Researcher: How does this antibody Fv sit on its target, 6-carboxy-5,6,7,8-tetrahydropterin synthase?

Starting design: VH: EVQLVQSGAEVKKPGSSVKVSCKASGGTFRLDGYSWVRQAPGQGLEWMGAIRPFFRTINYAQKFQGRVTITADESTSTAYMELSSLRSEDTAVYYCARADFLSHYFAYWGQGTLVTVSS VL: NFMLTQPHSVSESPGKTVTISCTRSSGSIRRKYVQWYQQRPGSAPTTVIYEDNQRPSGVPDRFSGSIDSSSNSASLTISGLKTEDEADYYCQSYDVRGKVSVFGGGTKLTVL

Target: MRARIIKDFRFEAAQTLPNLPGDHKCTKMHGHSFKVEIAVEGEVNPQIGWVYDHAEISRAMKPIMDRLDHSYLNEIEGLENPTIEYMAAWLWKKLAPQLPGLCEIVIHETPNARCVFRGEL

In silico complex, binder last:
């Protein structure tokens, strides 16, 4: 029996998207309430009954969320151009060594717009 | 595994130029960053500049601005550093160093290229 | 822009513990990554610590890194010193605004 578990995290941050044309609105500082979904998949352990411990996902995410929350993303190393695509890749690099079975990261920059990243560079 | 192989040692006269190559194998060349770091005899490491082909960016340390040119050839997976108007104080070992995508630490280093500037 | 200041040299006996400091001159070291490189005589540098406290595969766990926000410094700690640990050690950090990498001046470790 295989399953995918997903845990949600939220943070608020400011950003500038510096590589857009200068009259684009996103070239000026603006903020978002971001939602991040971390998905881990694998075989359900028949004795415990889960794929992976949700608390371990939270432990891996805690230092990352502390760094992202209430920040100006452009000042974070690796997020100098903080599109949700690059944020997802950045998160993947930090989580993949810690989370066996990591299969998907989803980042919502608004309720209506999201990036789905599966570790493919 | 990832390897960085640099061109061989060079002896140059003052006022000339040198171009050092760094051929990368393993990994994805265009995603990574390639820095040049030099070390004069008995001295520490000095960052000169970097190219990031994916982002199409090149950055130089202020000390070398105007004398250093860093380029990359994606078809051969090779980064280059050219230093012009050479002086005796440019005698050093020149290293290339590779940073992974979206990071700024040097995970891999080339073997170094000795450039000697003498009259 | 900032500078990274390291002691010029440190020494300690085999089996003991040494700590090498790296002090940032301006801006908070908190939220900035610090790397540590080892360079043996005649060799290229190799990474022993990245992103403050992470060890690359193959680096022994007797190498550790830490950050002290109150002194605005990073530390490389080497426990159980071995004679092969005798090398030069460099800290490095990235200047996000200046878009440049900054190395410390280096520390010569002698194992006596």
């Amino acid at each position: 029996m295989r399953a995918r578990i997903i845990k949600d995290f939220r943070f608020e941050a400011a950003q500038t998207l510096p590589n857009l044309p200068g009259d684009h609105k996103c070239t000026k500082m603006h903020g978002h309430s971001f939602k991040v979904e971390i998905a881990v998949e694998g075989e359900v352990n028949p004795q415990i009954g889960w794929v992976y411990d949700h608390a371990e996902i939270s432990r891996a995410m805690k230092p990352i969320m502390d760094r992202l929350d209430h920040s100006y993303l452009n000042e974070i190393e690796g997020l100098e151009n903080p599109t949700i695509e690059y944020m997802a890749a950045w998160l993947w690099k930090k989580l993949a060594p810690q989370l066996p079975g990591l299969c998907e990261i989803v980042i919502h920059e608004t309720p209506n717009a999201r990036c789905v990243f599966r570790g493919e560079l | 595994e990832v390897q960085l192989v640099q061109s061989g040692a060079e002896v140059k006269k003052p006022g000339s130029s040198v171009k050092v190559s760094c051929k990368a194998s393993g990994g994805t060349f265009r995603l990574d960053g390639y820095s040049w770091v030099r070390q004069a005899p008995g001295q520490g490491l000095e960052w000169m500049g970097a190219i990031r082909p994916f982002f199409r960016t090149i950055n130089y340390a202020q000390k070398f601005q105007g004398r250093v040119t860093i380029t990359a050839d994606e078809s051969t997976s090779t980064a280059y550093m050219e230093l012009s108007s050479l002086r005796s104080e440019d005698t050093a070992v020149y290293y290339c160093a590779r940073a992974d995508f979206l990071s700024h630490y040097f995970a891999y280093w080339g073997q170094g290229t000795l450039v000697t500037v003498s009259s | 822009n900032f500078m990274l200041t390291q002691p010029h040299s440190v020494s300690e006996s085999p089996g003991k513990t040494v700590t090498i400091s790296c002090t940032r001159s301006s801006g908070s070291i908190r939220r900035k990554y610090v790397q540590w490189y080892q360079q043996r005589p005649g060799s290229a540098p190799t990474t022993v610590i990245y992103e403050d406290n992470q060890r690359p595969s193959g680096v022994p766990d007797r190498f550790s890194g830490s950050i002290d926000s109150s002194s605005n410094s990073a530390s490389l700690t080497i426990s159980g010193l071995k004679t092969e640990d005798e090398a030069d050690y460099y800290c490095q950090s990235y200047d996000v605004r200046g878009k440049v990498s900054v190395f410390g001046g280096g520390t010569k470790l002698t194992v006596l």

Modeller: Every structure and binding outcome here is computed rather than measured. H: and L: mark the binder's heavy and light chains, each numbered sequentially; target residues have no prefix.

The heavy chain covers a largely hydrophobic patch formed by helical Y86, A89 and W90 and loop residues G78 and L121, while H:H104 rests against E77 and hydrogen-bonds to E80. The light chain meets a charged area around R67, E75, E77 and K94.

Researcher: In CDR-H2, H:F55 lies against Y86. Does H:F55→W compromise recognition of the target?

Modeller: No, predicted recognition improves. Tryptophan also lies against Y86, and its larger ring system probably covers more of the tyrosine. This mutant becomes the baseline, the design that the next substitution is made on and compared with.

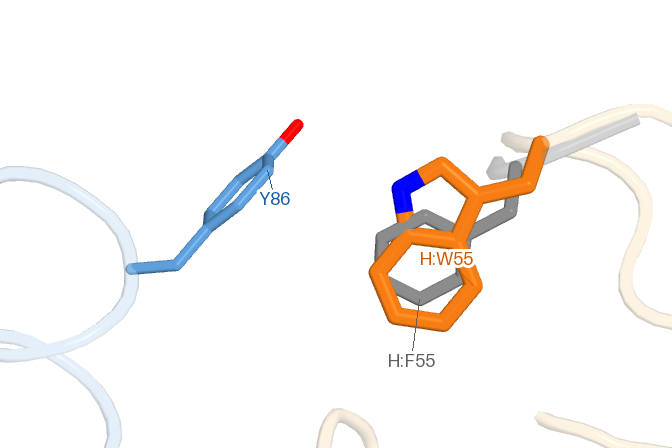
H:F55→W beside Y86, with the old side chain gray, the new one orange and the target residue blue. Here and below, any dashes link polar atoms that lie close in one sampled model; the text follows the consensus of the predictions, so the two can differ.

Researcher: H:F101 in CDR-H3 touches Y86 and L121. Would H:F101→L bind better or worse than the baseline?

Modeller: Far worse, by prediction. The mutant cannot be placed reliably, so its contacts are unknown. Leucine stays hydrophobic but may lack the reach and flat face to span both residues.

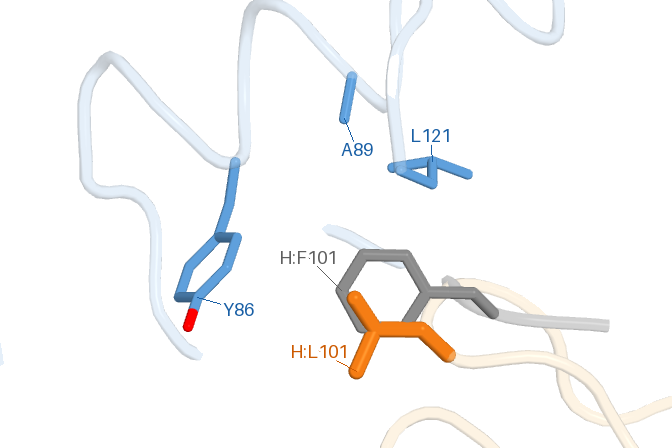
H:F101→L with target residues Y86, A89 and L121.

Researcher: L:Y94 in CDR-L3 only grazes E77 and E80 in the baseline. Is L:Y94→M better, worse or the same for binding?

Modeller: Much worse in the prediction, with no dependable binding arrangement. Such light contacts don't explain the loss; perhaps the ring supports the binder's own loops.

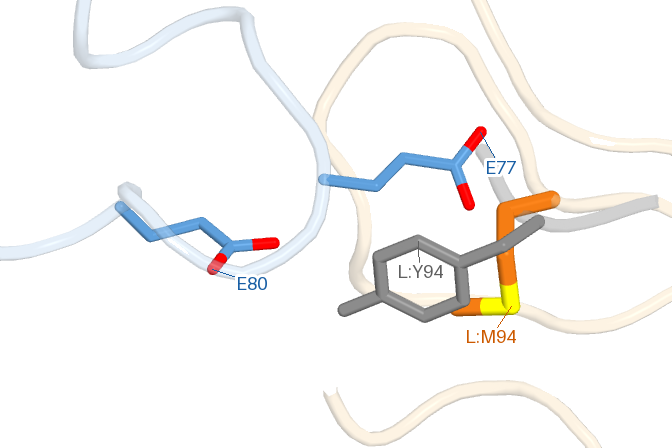
L:Y94→M overlaid on the earlier design's pose, near E77 and E80.

Researcher: H:L102 in CDR-H3 nestles against G78, A89 and W90. Does H:L102→S compromise recognition?

Modeller: Yes, modelled recognition suffers severely, and the Fv's placement becomes uncertain. Small, polar serine probably leaves this nonpolar surface uncovered.

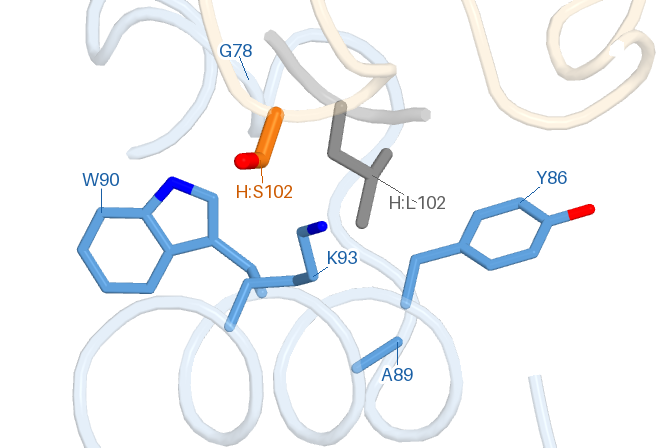
H:L102→S among G78, Y86, A89, W90 and K93.

Researcher: L:Y33 in CDR-L1 leans on E77, makes a backbone hydrogen bond with it, and hydrogen-bonds to K94. Would L:Y33→R bind better or worse?

Modeller: It is predicted to bind far worse, and no trustworthy complex emerges. Arginine might suit E77, but it removes the ring and probably brings positive charge near K94.

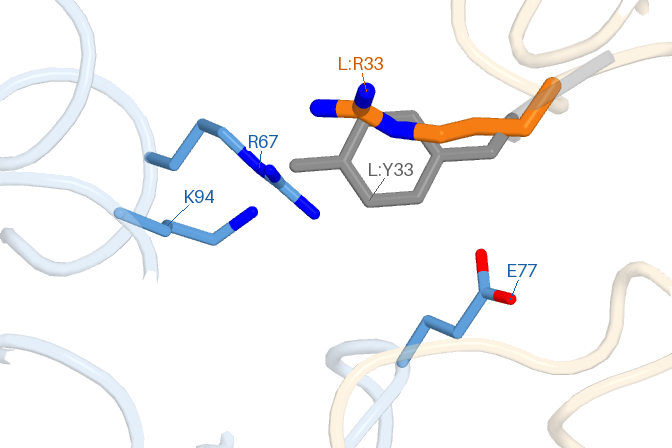
L:Y33→R with R67, E77 and K94.

Researcher: Back at the ring touching Y86 and L121, is H:F101→M better, worse or the same?

Modeller: Far worse, as computed, with the binding geometry unresolved. Methionine is flexible and reaches further than leucine, which suggests that a hydrophobic chain is not enough and the aromatic shape matters.

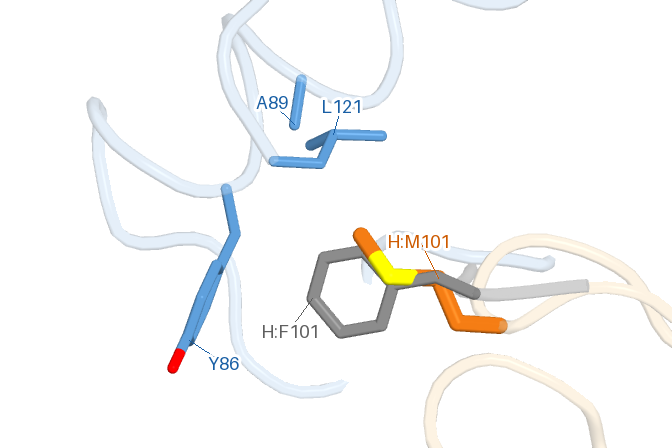
H:F101→M beside Y86, A89 and L121.

Researcher: Does H:L102→N, replacing the leucine against G78, A89 and W90, compromise recognition?

Modeller: Yes, predicted recognition drops sharply, leaving no reliable contacts to inspect. Asparagine is close to leucine in size, so the polarity it shares with serine is a likely problem. Burying an amide without hydrogen-bond partners is costly.

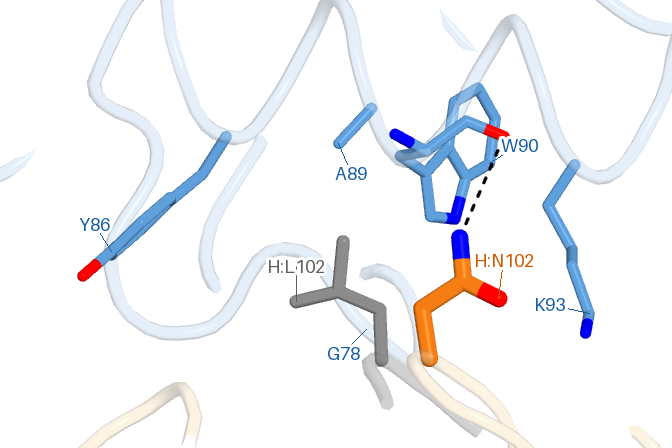
H:L102→N among G78, Y86, A89, W90 and K93.

Researcher: Would L:Y33→K, replacing the tyrosine bonded to E77 and K94, bind better or worse?

Modeller: Much worse is the prediction, and how it would sit is unclear. Like arginine, lysine trades the ring for a positive charge near K94; either change could hurt. The baseline still carries only H:F55→W.

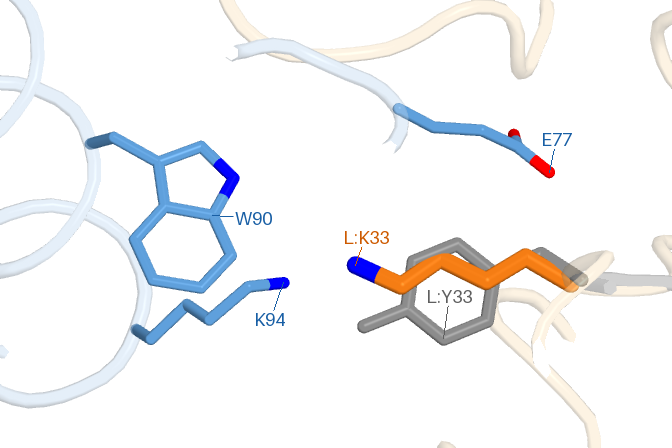
L:Y33→K overlaid on the earlier design's pose, with E77, W90 and K94.

Researcher: H:D100 in CDR-H3 forms a salt bridge with K93, on a target helix. Is H:D100→E better, worse or the same?

Modeller: Better, as modelled. Glutamate keeps the bridge, and its extra methylene may let the charges meet with less strain. The substitution joins the baseline.

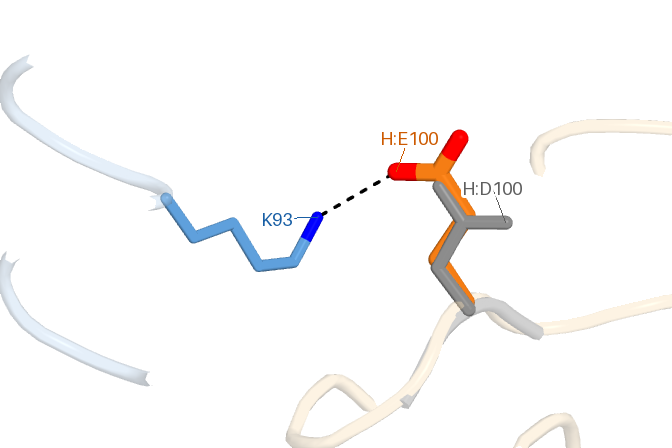
H:D100→E beside K93.

Researcher: H:Y105, in the same CDR, just brushes K93. Does H:Y105→R compromise recognition?

Modeller: Yes, computed recognition is far poorer. Arginine makes no consistent contact with the target. Losing so slight a touch hardly accounts for that; repulsion from K93 or lost support for CDR-H3 might.

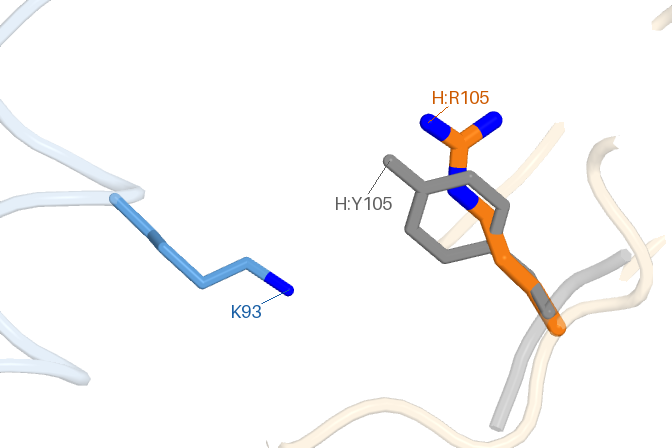
H:Y105→R near K93.

Researcher: H:F54 in CDR-H2 presses on Y86. Would H:F54→L bind better or worse than the baseline?

Modeller: Better, by prediction. Leucine only skims Y86, but H:L102 now packs against that tyrosine. The smaller side chain may give CDR-H3 room to settle. This substitution is carried forward too.

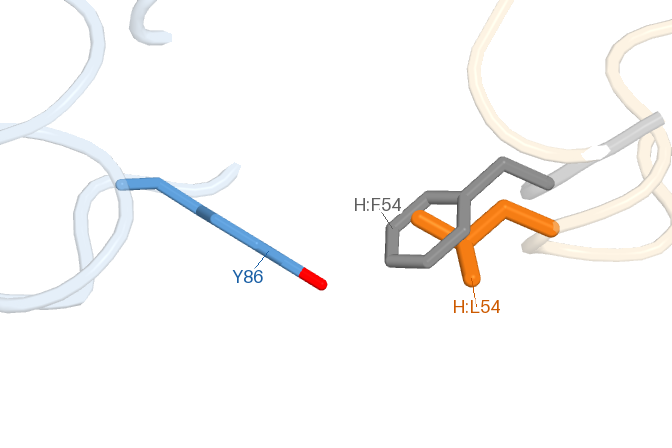
H:F54→L beside Y86.

Researcher: H:F101→Y adds a hydroxyl to the ring contacting Y86 and L121. Is binding better, worse or the same?

Modeller: Worse in the prediction. Tyrosine keeps L121, touches A89 and makes a backbone hydrogen bond to K93, but leaves Y86. H:L102 also loses Y86, while H:L54 now packs against it. The hydroxyl seems to shift the ring and disturb CDR-H3's fit.

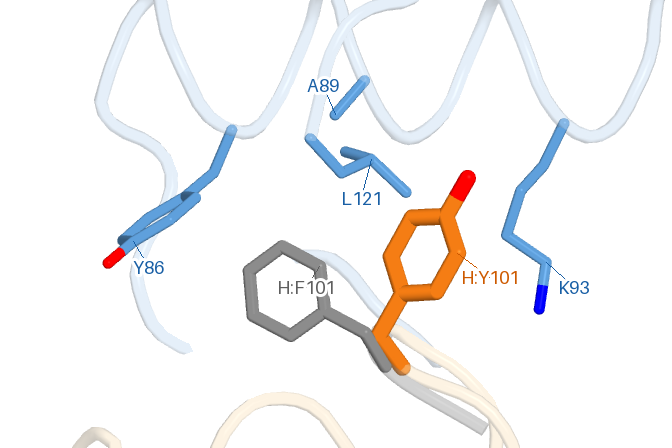
H:F101→Y with Y86, A89, K93 and L121.

Researcher: In the present baseline, L:Y33 still touches E77 and hydrogen-bonds to K94. Does L:Y33→R compromise recognition in this setting?

Modeller: Yes, the predicted loss is again large. Arginine keeps the packing and backbone bond with E77, but the bond to K94 gives way to two positive charges close together. That supports repulsion as a cause. A new contact between H:W55 and N81 evidently does not compensate.

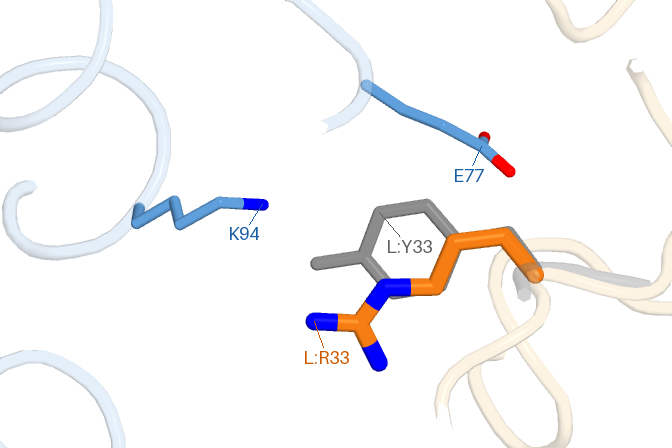
L:Y33→R with E77 and K94.

Researcher: L:E51 in CDR-L2 makes a salt bridge with K94. Would L:E51→D bind better or worse?

Modeller: Worse, as computed. The bridge survives and L:Y94 gains packing on E77, but L:Y33 now rests against K94 without its hydrogen bond. The shorter acid may draw the lysine out of position for that bond.

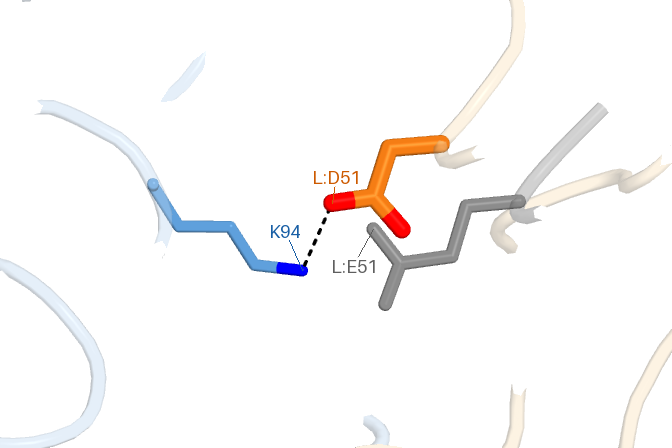
L:E51→D beside K94.

Researcher: H:L31 in CDR-H1 sits against L121. Is H:L31→V better, worse or the same?

Modeller: Predicted binding is worse. Valine has no persistent target contact, probably because it is too short to reach L121. The baseline keeps leucine.

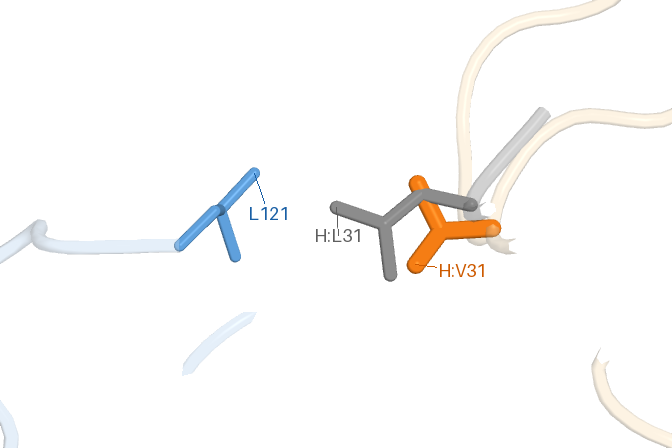
H:L31→V near L121.

Researcher: Which design ranks highest overall?

Modeller: H:F54→L/H:F55→W/H:D100→E. It is predicted to bind far better than the start, though confidence in its interface is only moderate.

Its sequence: VH: EVQLVQSGAEVKKPGSSVKVSCKASGGTFRLDGYSWVRQAPGQGLEWMGAIRPLWRTINYAQKFQGRVTITADESTSTAYMELSSLRSEDTAVYYCARAEFLSHYFAYWGQGTLVTVSS VL: NFMLTQPHSVSESPGKTVTISCTRSSGSIRRKYVQWYQQRPGSAPTTVIYEDNQRPSGVPDRFSGSIDSSSNSASLTISGLKTEDEADYYCQSYDVRGKVSVFGGGTKLTVL

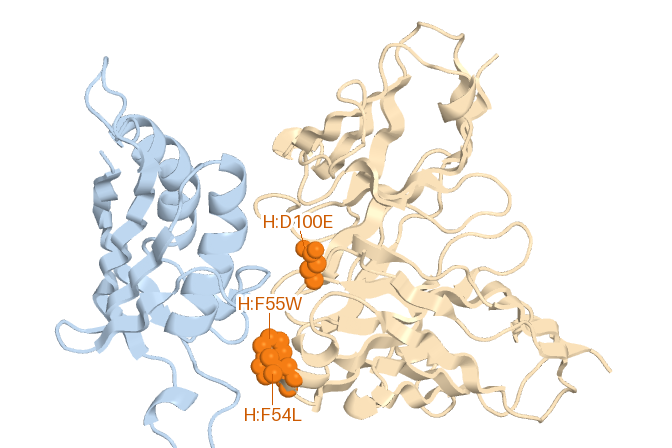
The whole final complex, with the target pale blue, the binder pale orange and side chains that differ from the start as orange spheres.

Researcher: What does this target want from a binder?

Modeller: The predictions favor closely fitted hydrophobic side chains around Y86, A89, W90 and L121: an unsubstituted ring at H:F101, leucines at H:L102 and H:L31, and a broad aromatic at H:W55 beside the smaller H:L54.

They also favor an acid of suitable length for each of the two lysines, with glutamate outranking aspartate both at H:E100, facing K93, and at L:E51, facing K94. L:Y33 links K94 to E77. Along the acidic stretch, H:H104 bonds to E80, L:V96 covers E75 and E77, and L:R97 pairs with E75, although no mutant tests those three.

The predictions argue against polar residues at H:L102, aliphatic chains or an added hydroxyl at H:F101, shortening H:L31, and placing positive charge near K93 or K94. They also favor keeping the tyrosines L:Y94 and H:Y105, whose replacement can be costly even though they scarcely touch the target.